# Fitting a minibinder to a sulfur carrier protein

How do you cover a greasy patch that has charges along its edge? The molybdopterin synthase sulfur carrier subunit from Actinomycetes poses that problem. Its site offers phenylalanine and leucine side chains bordered by arginines, aspartates and backbone groups, which need partners if they are to give up their water.

The target: MAGSQLTVRYFAAARAAAGTGEETVEATGSVDELVDVLVAVHGERLAHVLKVASFLVDGTAWHDHQAPLPAGVTVDVLPPFAGG

The starting 90-residue minibinder: GNEERLAAVRAVLSGEGDEREDWRRLLSAFLPDHADEYMEVYDRLKTKRQALEFLQIILGRVAGEPEFQPVVKQLEALIAEAEAEEAAAQ

Predicted complex (target, then binder):
């Protein structure tokens, strides 16, 4: 049986670190779990970005990374906006 | 610079002009290297509340930058006023 999916979109430094602007992954129960999956796939460069990123879930700011994450949503990964 | 950023925030919050173009100008003023890319976020937002939350994320991320410190409190005040107006309009 195929599991449900999430769409992940990466922006700016997150896009560079992931090597893609968008991908689908199997649904996870929370943003924290999603981050673990994405780090396992993409490695430490993305891990560093995800530690400081903000997340939108279908356009809604998702502040509690342990809150239940609905299946089938799109998660936008928004790293820090200012450069240095 | 910062004057341009304040003007862009005021334009978006006023709702008087072309919303999408005002957001493009805002993103260009705050994130010149990534403005087109971040328009993809704006294009998926469905409500004014979501747009205000996105604006708060943009400002929260730049608030720690020394270059933006002089305007941070002014920008926070503008957003707080917009949030109060949105709540009152229900």
């Amino acid at each position: 049986m195929a599991g449900s999916q999430l769409t992940v979109r990466y922006f700016a430094a997150a896009r560079a670190a992931a090597g893609t602007g968008e991908e689908t992954v199997e649904a996870t129960g929370s943003v924290d779990e999603l981050v673990d999956v994405l780090v396992a796939v993409h490695g430490e460069r993305l891990a560093h970005v995800l530690k400081v990123a903000s997340f939108l879930v279908d356009g809604t700011a998702w502040h509690d990374h342990q809150a239940p994450l609905p299946a089938g949503v799109t998660v936008d990964v928004l790293p820090p906006f200012a450069g240095g | 610079g910062n004057e341009e950023r304040l003007a862009a925030v005021r334009a978006v919050l006023s709702g008087e002009g072309d919303e999408r173009e005002d957001w493009r100008r805002l993103l260009s003023a705050f994130l010149p290297d990534h403005a087109d890319e971040y328009m993809e976020v704006y294009d998926r937002l469905k409500t004014k509340r979501q747009a205000l939350e996105f604006l708060q994320i943009i400002l929260g991320r730049v608030a720690g930058e020394p270059e933006f410190q002089p305007v941070v409190k002014q920008l926070e005040a503008l957003i707080a006023e917009a949030e109060a107006e949105e709540a009152a309009a229900q």

All structures and changes in binding here come from computation, with nothing measured. Each design in this ranked series makes one or more swaps in the baseline, the best binder so far, and is compared with it.

## The helical face

Problem: Does L31W/E37I/I58V improve predicted binding, or is it a liability?

Solution: It's a serious liability. In the baseline, binder Leu31 and Ile58 touch target Phe81, while binder Glu37 hydrogen-bonds to the backbone of target Ala12. Isoleucine's side chain cannot make that bond, but no reliable complex emerges, and no swap can be singled out.

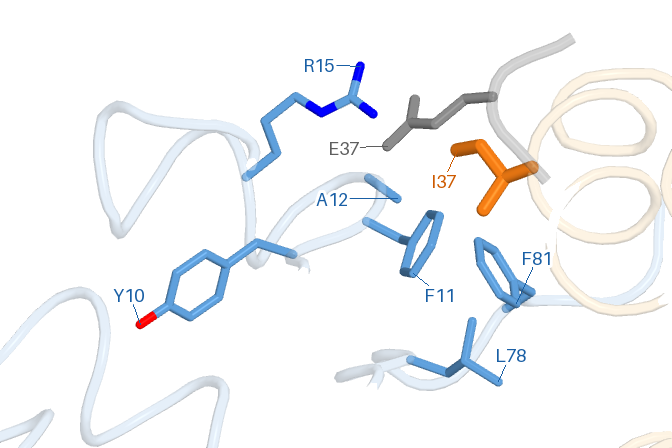
E37I near target Phe11, Ala12 and Arg15, with the old side chain gray, the new one orange and target residues blue. Here and below, any dashes link polar atoms that lie close in one sampled model; only those that persist from model to model count as bonds in the text.

Problem: Would dropping E53K from the panel mean missing a better binder?

Solution: No, predicted binding declines sharply. Binder Glu53 rests against target Ala61 and hydrogen-bonds to its backbone. Reversing the charge may be unwelcome here, though the variant's placement is too uncertain to show why.

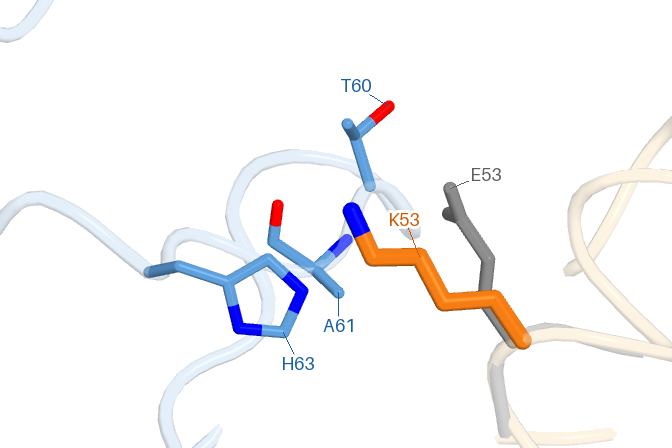
E53K overlaid on the baseline's pose, near target Thr60, Ala61 and His63.

Problem: Suppose someone swaps in Y38E. Is that an upgrade?

Solution: No, a large predicted downgrade. Binder Tyr38 nestles among target Phe11, Ala12, Leu78 and Phe81. With glutamate there is no convincing fit, plausibly because burying a charge in this nonpolar patch is costly.

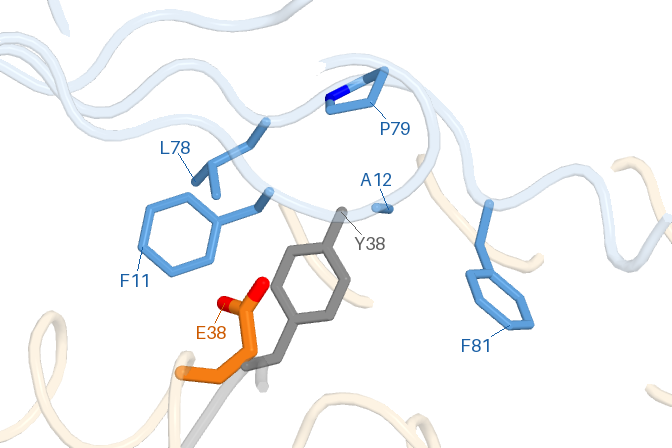
Y38E among target Phe11, Ala12, Leu78 and Phe81.

Problem: Is R44V an upgrade over the baseline?

Solution: No, it's a steep computed downgrade. Binder Arg44 lies against target Arg9, despite their like charges, and hydrogen-bonds to target Thr74. Valine may be too short to reach them, and the variant finds no dependable position.

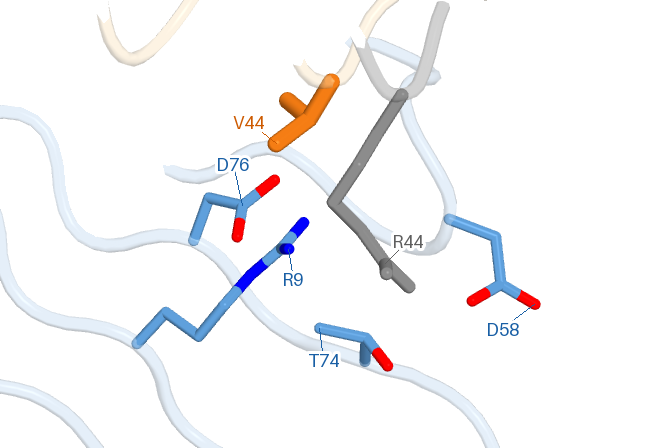
R44V near target Arg9, Thr74 and Asp76.

Problem: Does V41W/E53L/I58Y help binding or hurt it?

Solution: It's predicted to hurt badly. Binder Val41, Glu53 and Ile58 meet target Phe11, Ala61 and Phe81, respectively. The large new rings might crowd that face, but there is no trustworthy complex to confirm it.

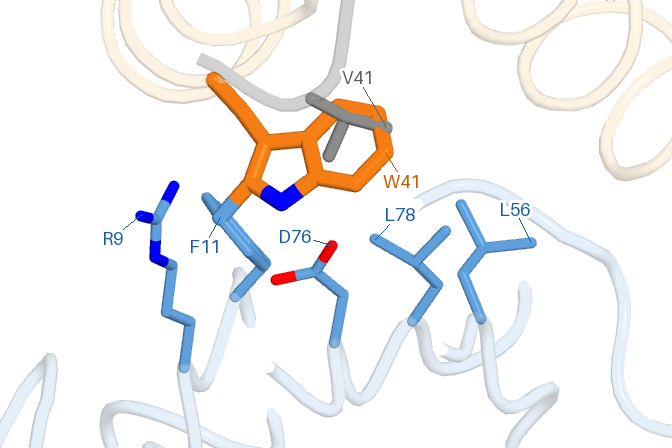
V41W near target Phe11, Leu56 and Leu78.

Problem: Would skipping R61P mean missing a better binder?

Solution: Yes, it's predicted to bind far better and becomes the baseline. Binder Arg61, in helix 4, hydrogen-bonds to target Ser54 and the backbone of Val52 and Ala53, and touches Pro80 and Phe81. Proline keeps only the Phe81 contact, and binder Ile57 loses target Leu56. These losses don't explain the gain, though proline may spare the cost of immobilizing and dehydrating a long, charged side chain.

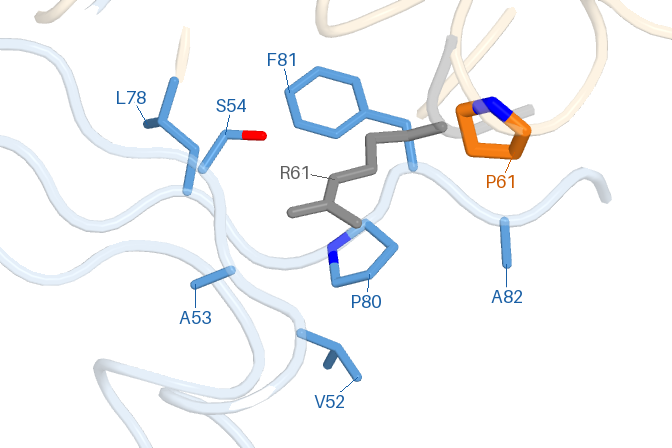
R61P near target Val52, Ala53, Ser54 and Phe81.

## The charged rim and neighboring strands

Problem: Suppose E37F goes in. Would that upgrade binding?

Solution: No, it's a major modelled downgrade. The binder's new ring still touches target Phe11 and Arg15, but loses glutamate's hydrogen bond to Ala12 and salt bridge to Arg15. Binder Glu40 also loses its bridge to that arginine. Packing apparently cannot replace these polar links.

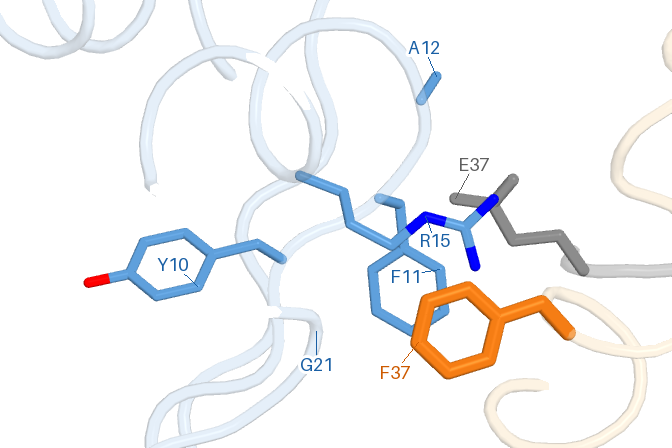
E37F beside target Phe11, Ala12 and Arg15.

Problem: Is E37W/R44Y a step up from the baseline?

Solution: No, predicted binding takes a long step down. Binder Trp37 touches target Ala12 but lacks glutamate's polar bonds, while binder position 44 trades target Arg9 and Thr74 for Asp58. Either swap could be responsible.

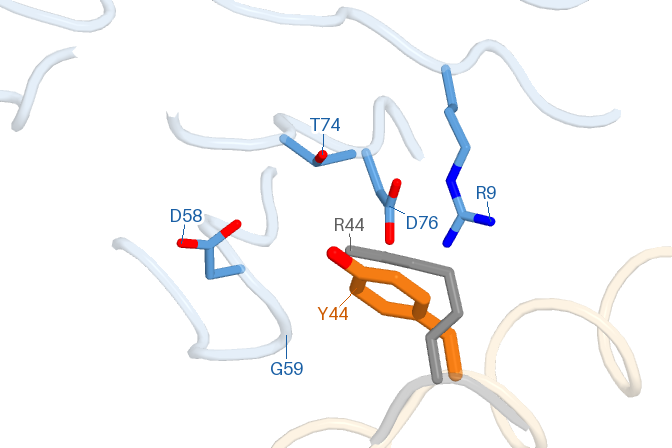
R44Y near target Arg9, Asp58 and Thr74.

Problem: Is F30Y/I57T an asset or a liability?

Solution: A large predicted liability. Binder position 30 loses its faint touch on target Ala82, and position 57 leaves target Ser54 and Leu78 for Phe81. Smaller, more polar threonine may cover the strands poorly, though its effect isn't isolated.

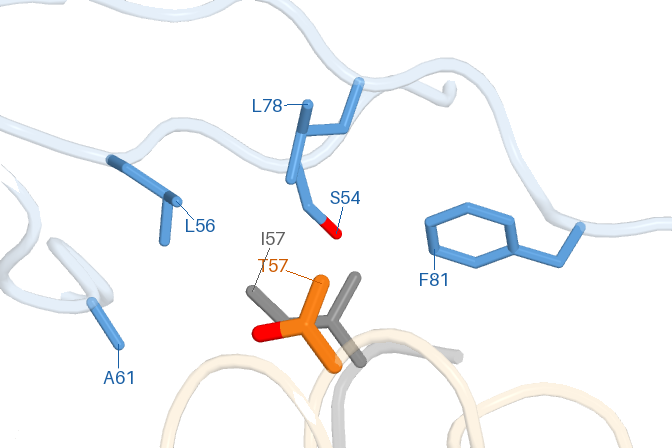
I57T near target Ser54, Leu78 and Phe81.

Problem: Would leaving out E40R/Q56R cost us a better binder?

Solution: Yes, computed binding improves, and both swaps join the baseline. Binder position 40 gives up its salt bridge to target Arg15, instead touching target Phe11 and hydrogen-bonding through its own backbone to target Arg9. Binder Arg56 newly grazes target His63. These gains may outweigh the like charge near Arg9 and binder Glu53's lost bond to target Ala61.

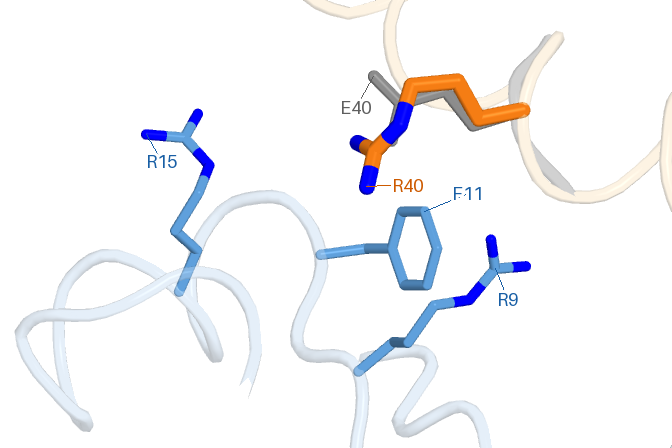
E40R beside target Arg9, Phe11 and Arg15.

## The aromatic patch and its borders

Problem: Suppose someone makes H34D/Y38D/Q50Y. Is that an upgrade?

Solution: No, a severe predicted downgrade. Binder His34 and Tyr38 both meet target Ala12, while binder Gln50 hydrogen-bonds to target Thr60 and the Asp58 backbone. The variant cannot be placed reliably, perhaps because the aspartates would face nonpolar surface.

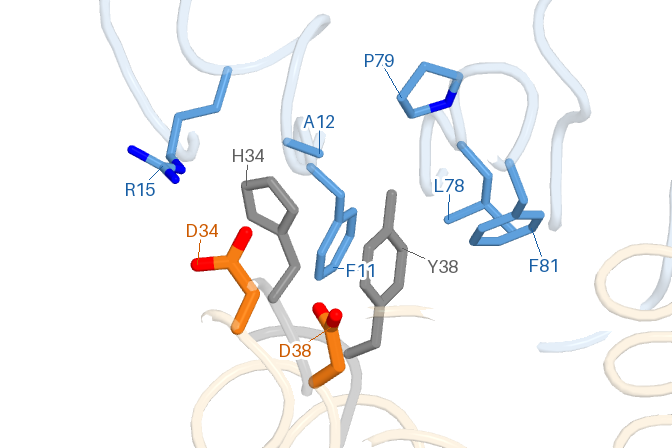
Y38D and H34D overlaid on the baseline's pose, near target Phe11, Ala12 and Phe81.

Problem: Does E53L/I57F beat the baseline?

Solution: No, it's expected to bind far worse. Binder Glu53 touches target Ala61, and binder Ile57 fits against target Ser54, Leu78 and Phe81. A rigid ring may suit that space poorly, but no clear binding mode emerges to separate the swaps.

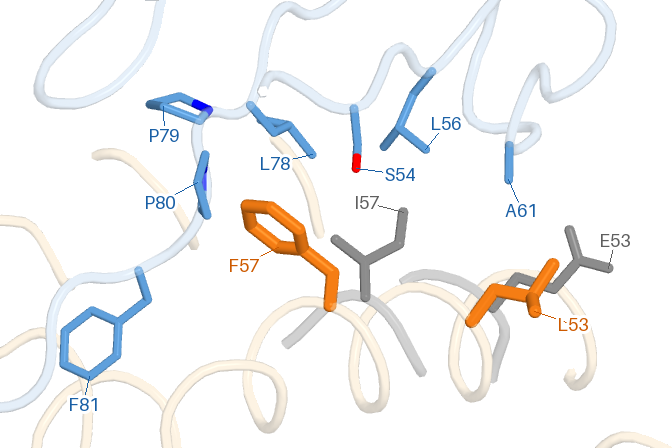
I57F and E53L near target Ser54, Ala61 and Leu78.

Problem: Does H34I/Y38W/V41I improve binding, or is it a liability?

Solution: It's a heavy computed liability. The original binder residues together cover target Phe11 and Ala12. Their replacements are all hydrophobic yet yield no credible complex, suggesting that shape matters as well as greasiness.

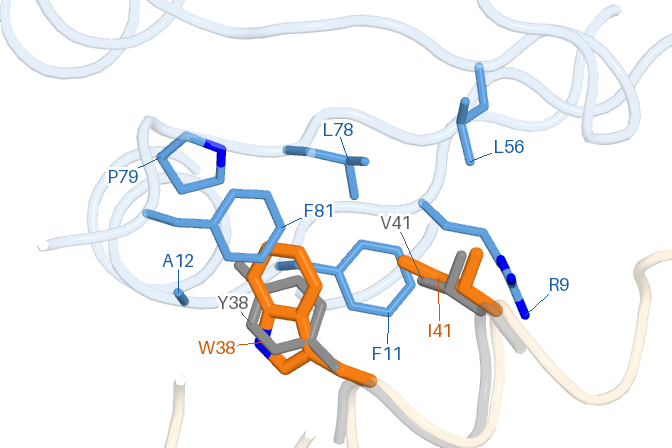
Y38W and V41I near target Phe11, Ala12 and Leu78.

Problem: Would dropping R40V/F54V/I57F mean missing a better binder?

Solution: No, modelled binding falls steeply. Binder Val40 only brushes target Arg9, Val54 shifts from target Leu78 to Leu56, and Phe57 spreads toward target Ala61 and His63. Binder positions 38, 54 and 57 all lose Leu78, which may matter more than the contacts gained.

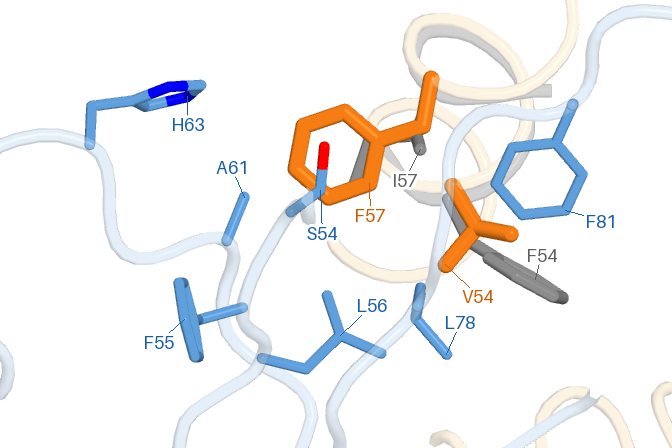
I57F and F54V near target Leu56, His63 and Leu78.

Problem: Suppose Y38G is swapped in. Would binding benefit?

Solution: No, it's a predicted downgrade. Glycine keeps none of binder Tyr38's contacts with the nonpolar patch, and binder Arg40 loses its bond to target Arg9. A new salt bridge from binder Arg44 to target Asp76 apparently cannot compensate.

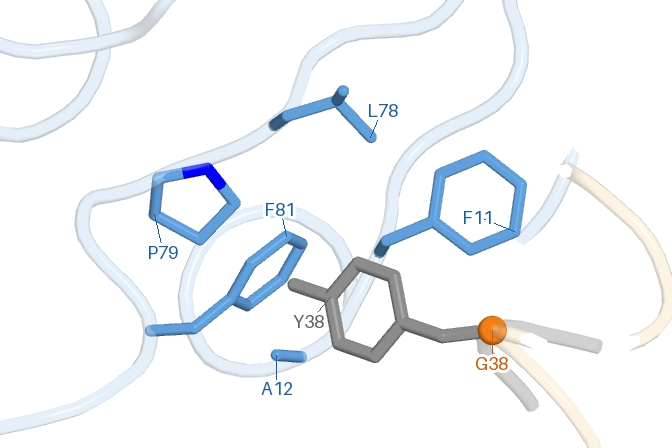
Y38G among target Phe11, Ala12, Leu78 and Phe81.

## The loops and the target's tail

Problem: Is H34L/E37I/R56H an upgrade over the baseline?

Solution: No, it's a large computed downgrade. Binder His34 touches target Ala12, Glu37 bonds to target Ala12 and Arg15, and Arg56 skims target His63. Losing the glutamate is again a suspect, but the variant's contacts remain unresolved.

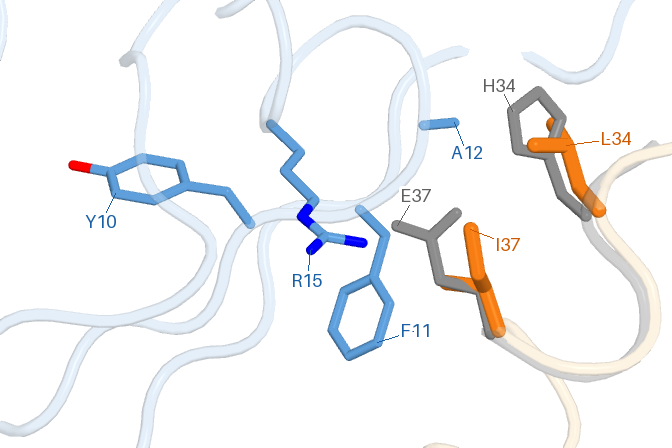
E37I and H34L beside target Phe11, Ala12 and Arg15.

Problem: Does E4A/L31S/E83A help binding or hurt it?

Solution: It improves predicted binding, and all three swaps carry forward. Binder Ser31 touches target Phe81 as leucine did, and binder Phe54 now reaches that ring too. Binder positions 4 and 83 make no lasting target contact before or after. The smaller serine might let the ring settle differently, but credit belongs to the set.

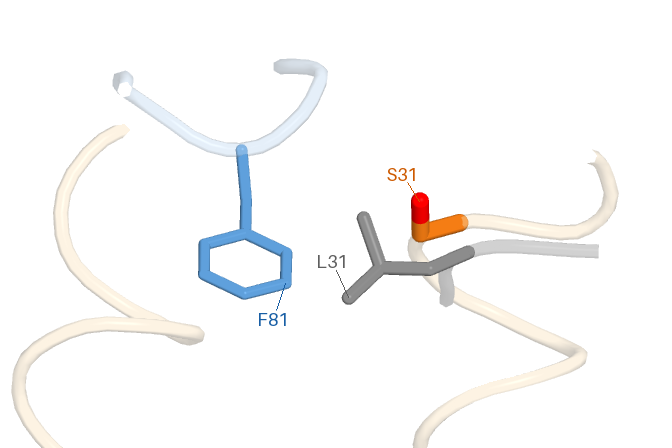
L31S beside target Phe81.

Problem: Would passing over R5P/I57V/I58E cost us a better binder?

Solution: No, expected binding declines. Binder Pro5 loses arginine's light touch on the target's tail, and Val57 keeps only target Ser54. Binder Glu58 hydrogen-bonds to the backbone of target Phe81, which also gains binder Leu26, Leu27 and Phe30 as neighbors. Meanwhile, binder Glu37 and Tyr38 lose target Phe11, apparently a poor trade.

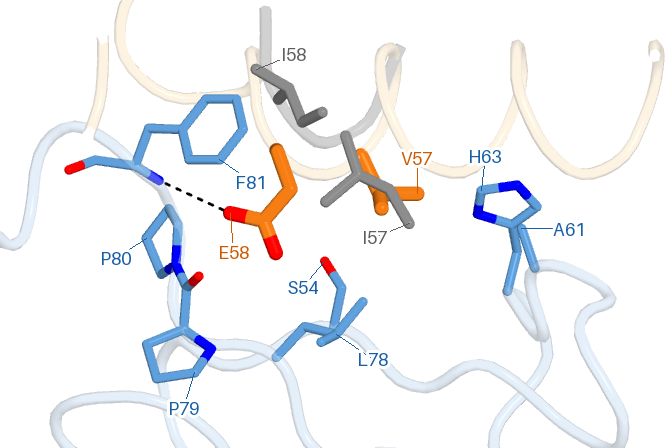
I57V and I58E near target Ser54, Leu78, Pro80 and Phe81.

Problem: Suppose someone swaps in H34N. Is that an upgrade?

Solution: No, the prediction is more of a wash, so the baseline keeps histidine. Asparagine in this binder loop rests against target Ala12 just as histidine does, which may explain the tie.

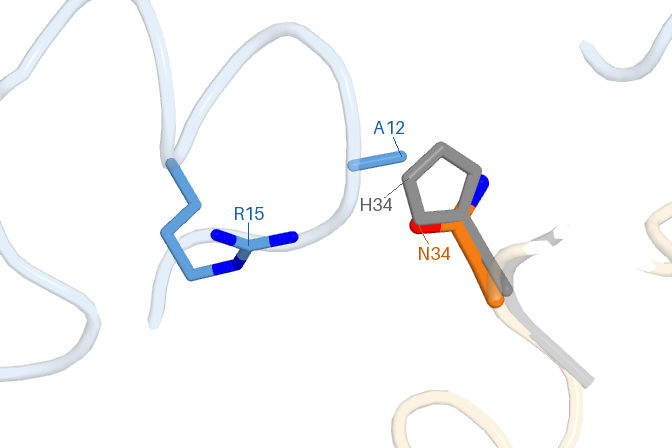
H34N beside target Ala12 and Arg15.

## The whole interface

The best design carries E4A/L31S/E40R/Q56R/R61P/E83A. It is predicted to bind far better than the start, with a confidently modelled interface.

Its sequence: GNEARLAAVRAVLSGEGDEREDWRRLLSAFSPDHADEYMRVYDRLKTKRQALEFLRIILGPVAGEPEFQPVVKQLEALIAEAAAEEAAAQ

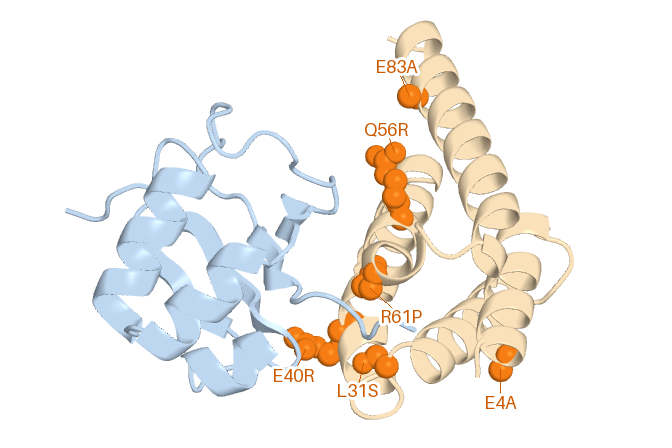
The final complex, with the target pale blue, the binder pale orange and side chains that differ from the start as orange spheres.

The predictions favor a closely fitted hydrophobic center: aromatic Tyr38 and Phe54 with branched Val41, Ile57 and Ile58 on the binder, covering target Phe11, Leu78 and Phe81. The evidence is clearest for Tyr38, since the others change only in combinations. Beside the target's tail, binder position 61 does better with compact proline than with arginine.

At the rim, they favor binder Glu37, whose carboxylate suits target Arg15 and the Ala12 backbone, along with a long Arg44, an acidic Glu53 and, less certainly, a hydrogen-bonding Gln50. Binder position 34 accepts histidine or asparagine, while Ser31, Arg40 and Arg56 are supported only alongside their companion swaps.

The modelled results argue against charging or removing the binder's side chain at 38, making 37 hydrophobic, shortening 44 to valine or reversing the charge at 53. They also discourage combinations that add bulk to the center or pull it away from target Leu78 and Phe11.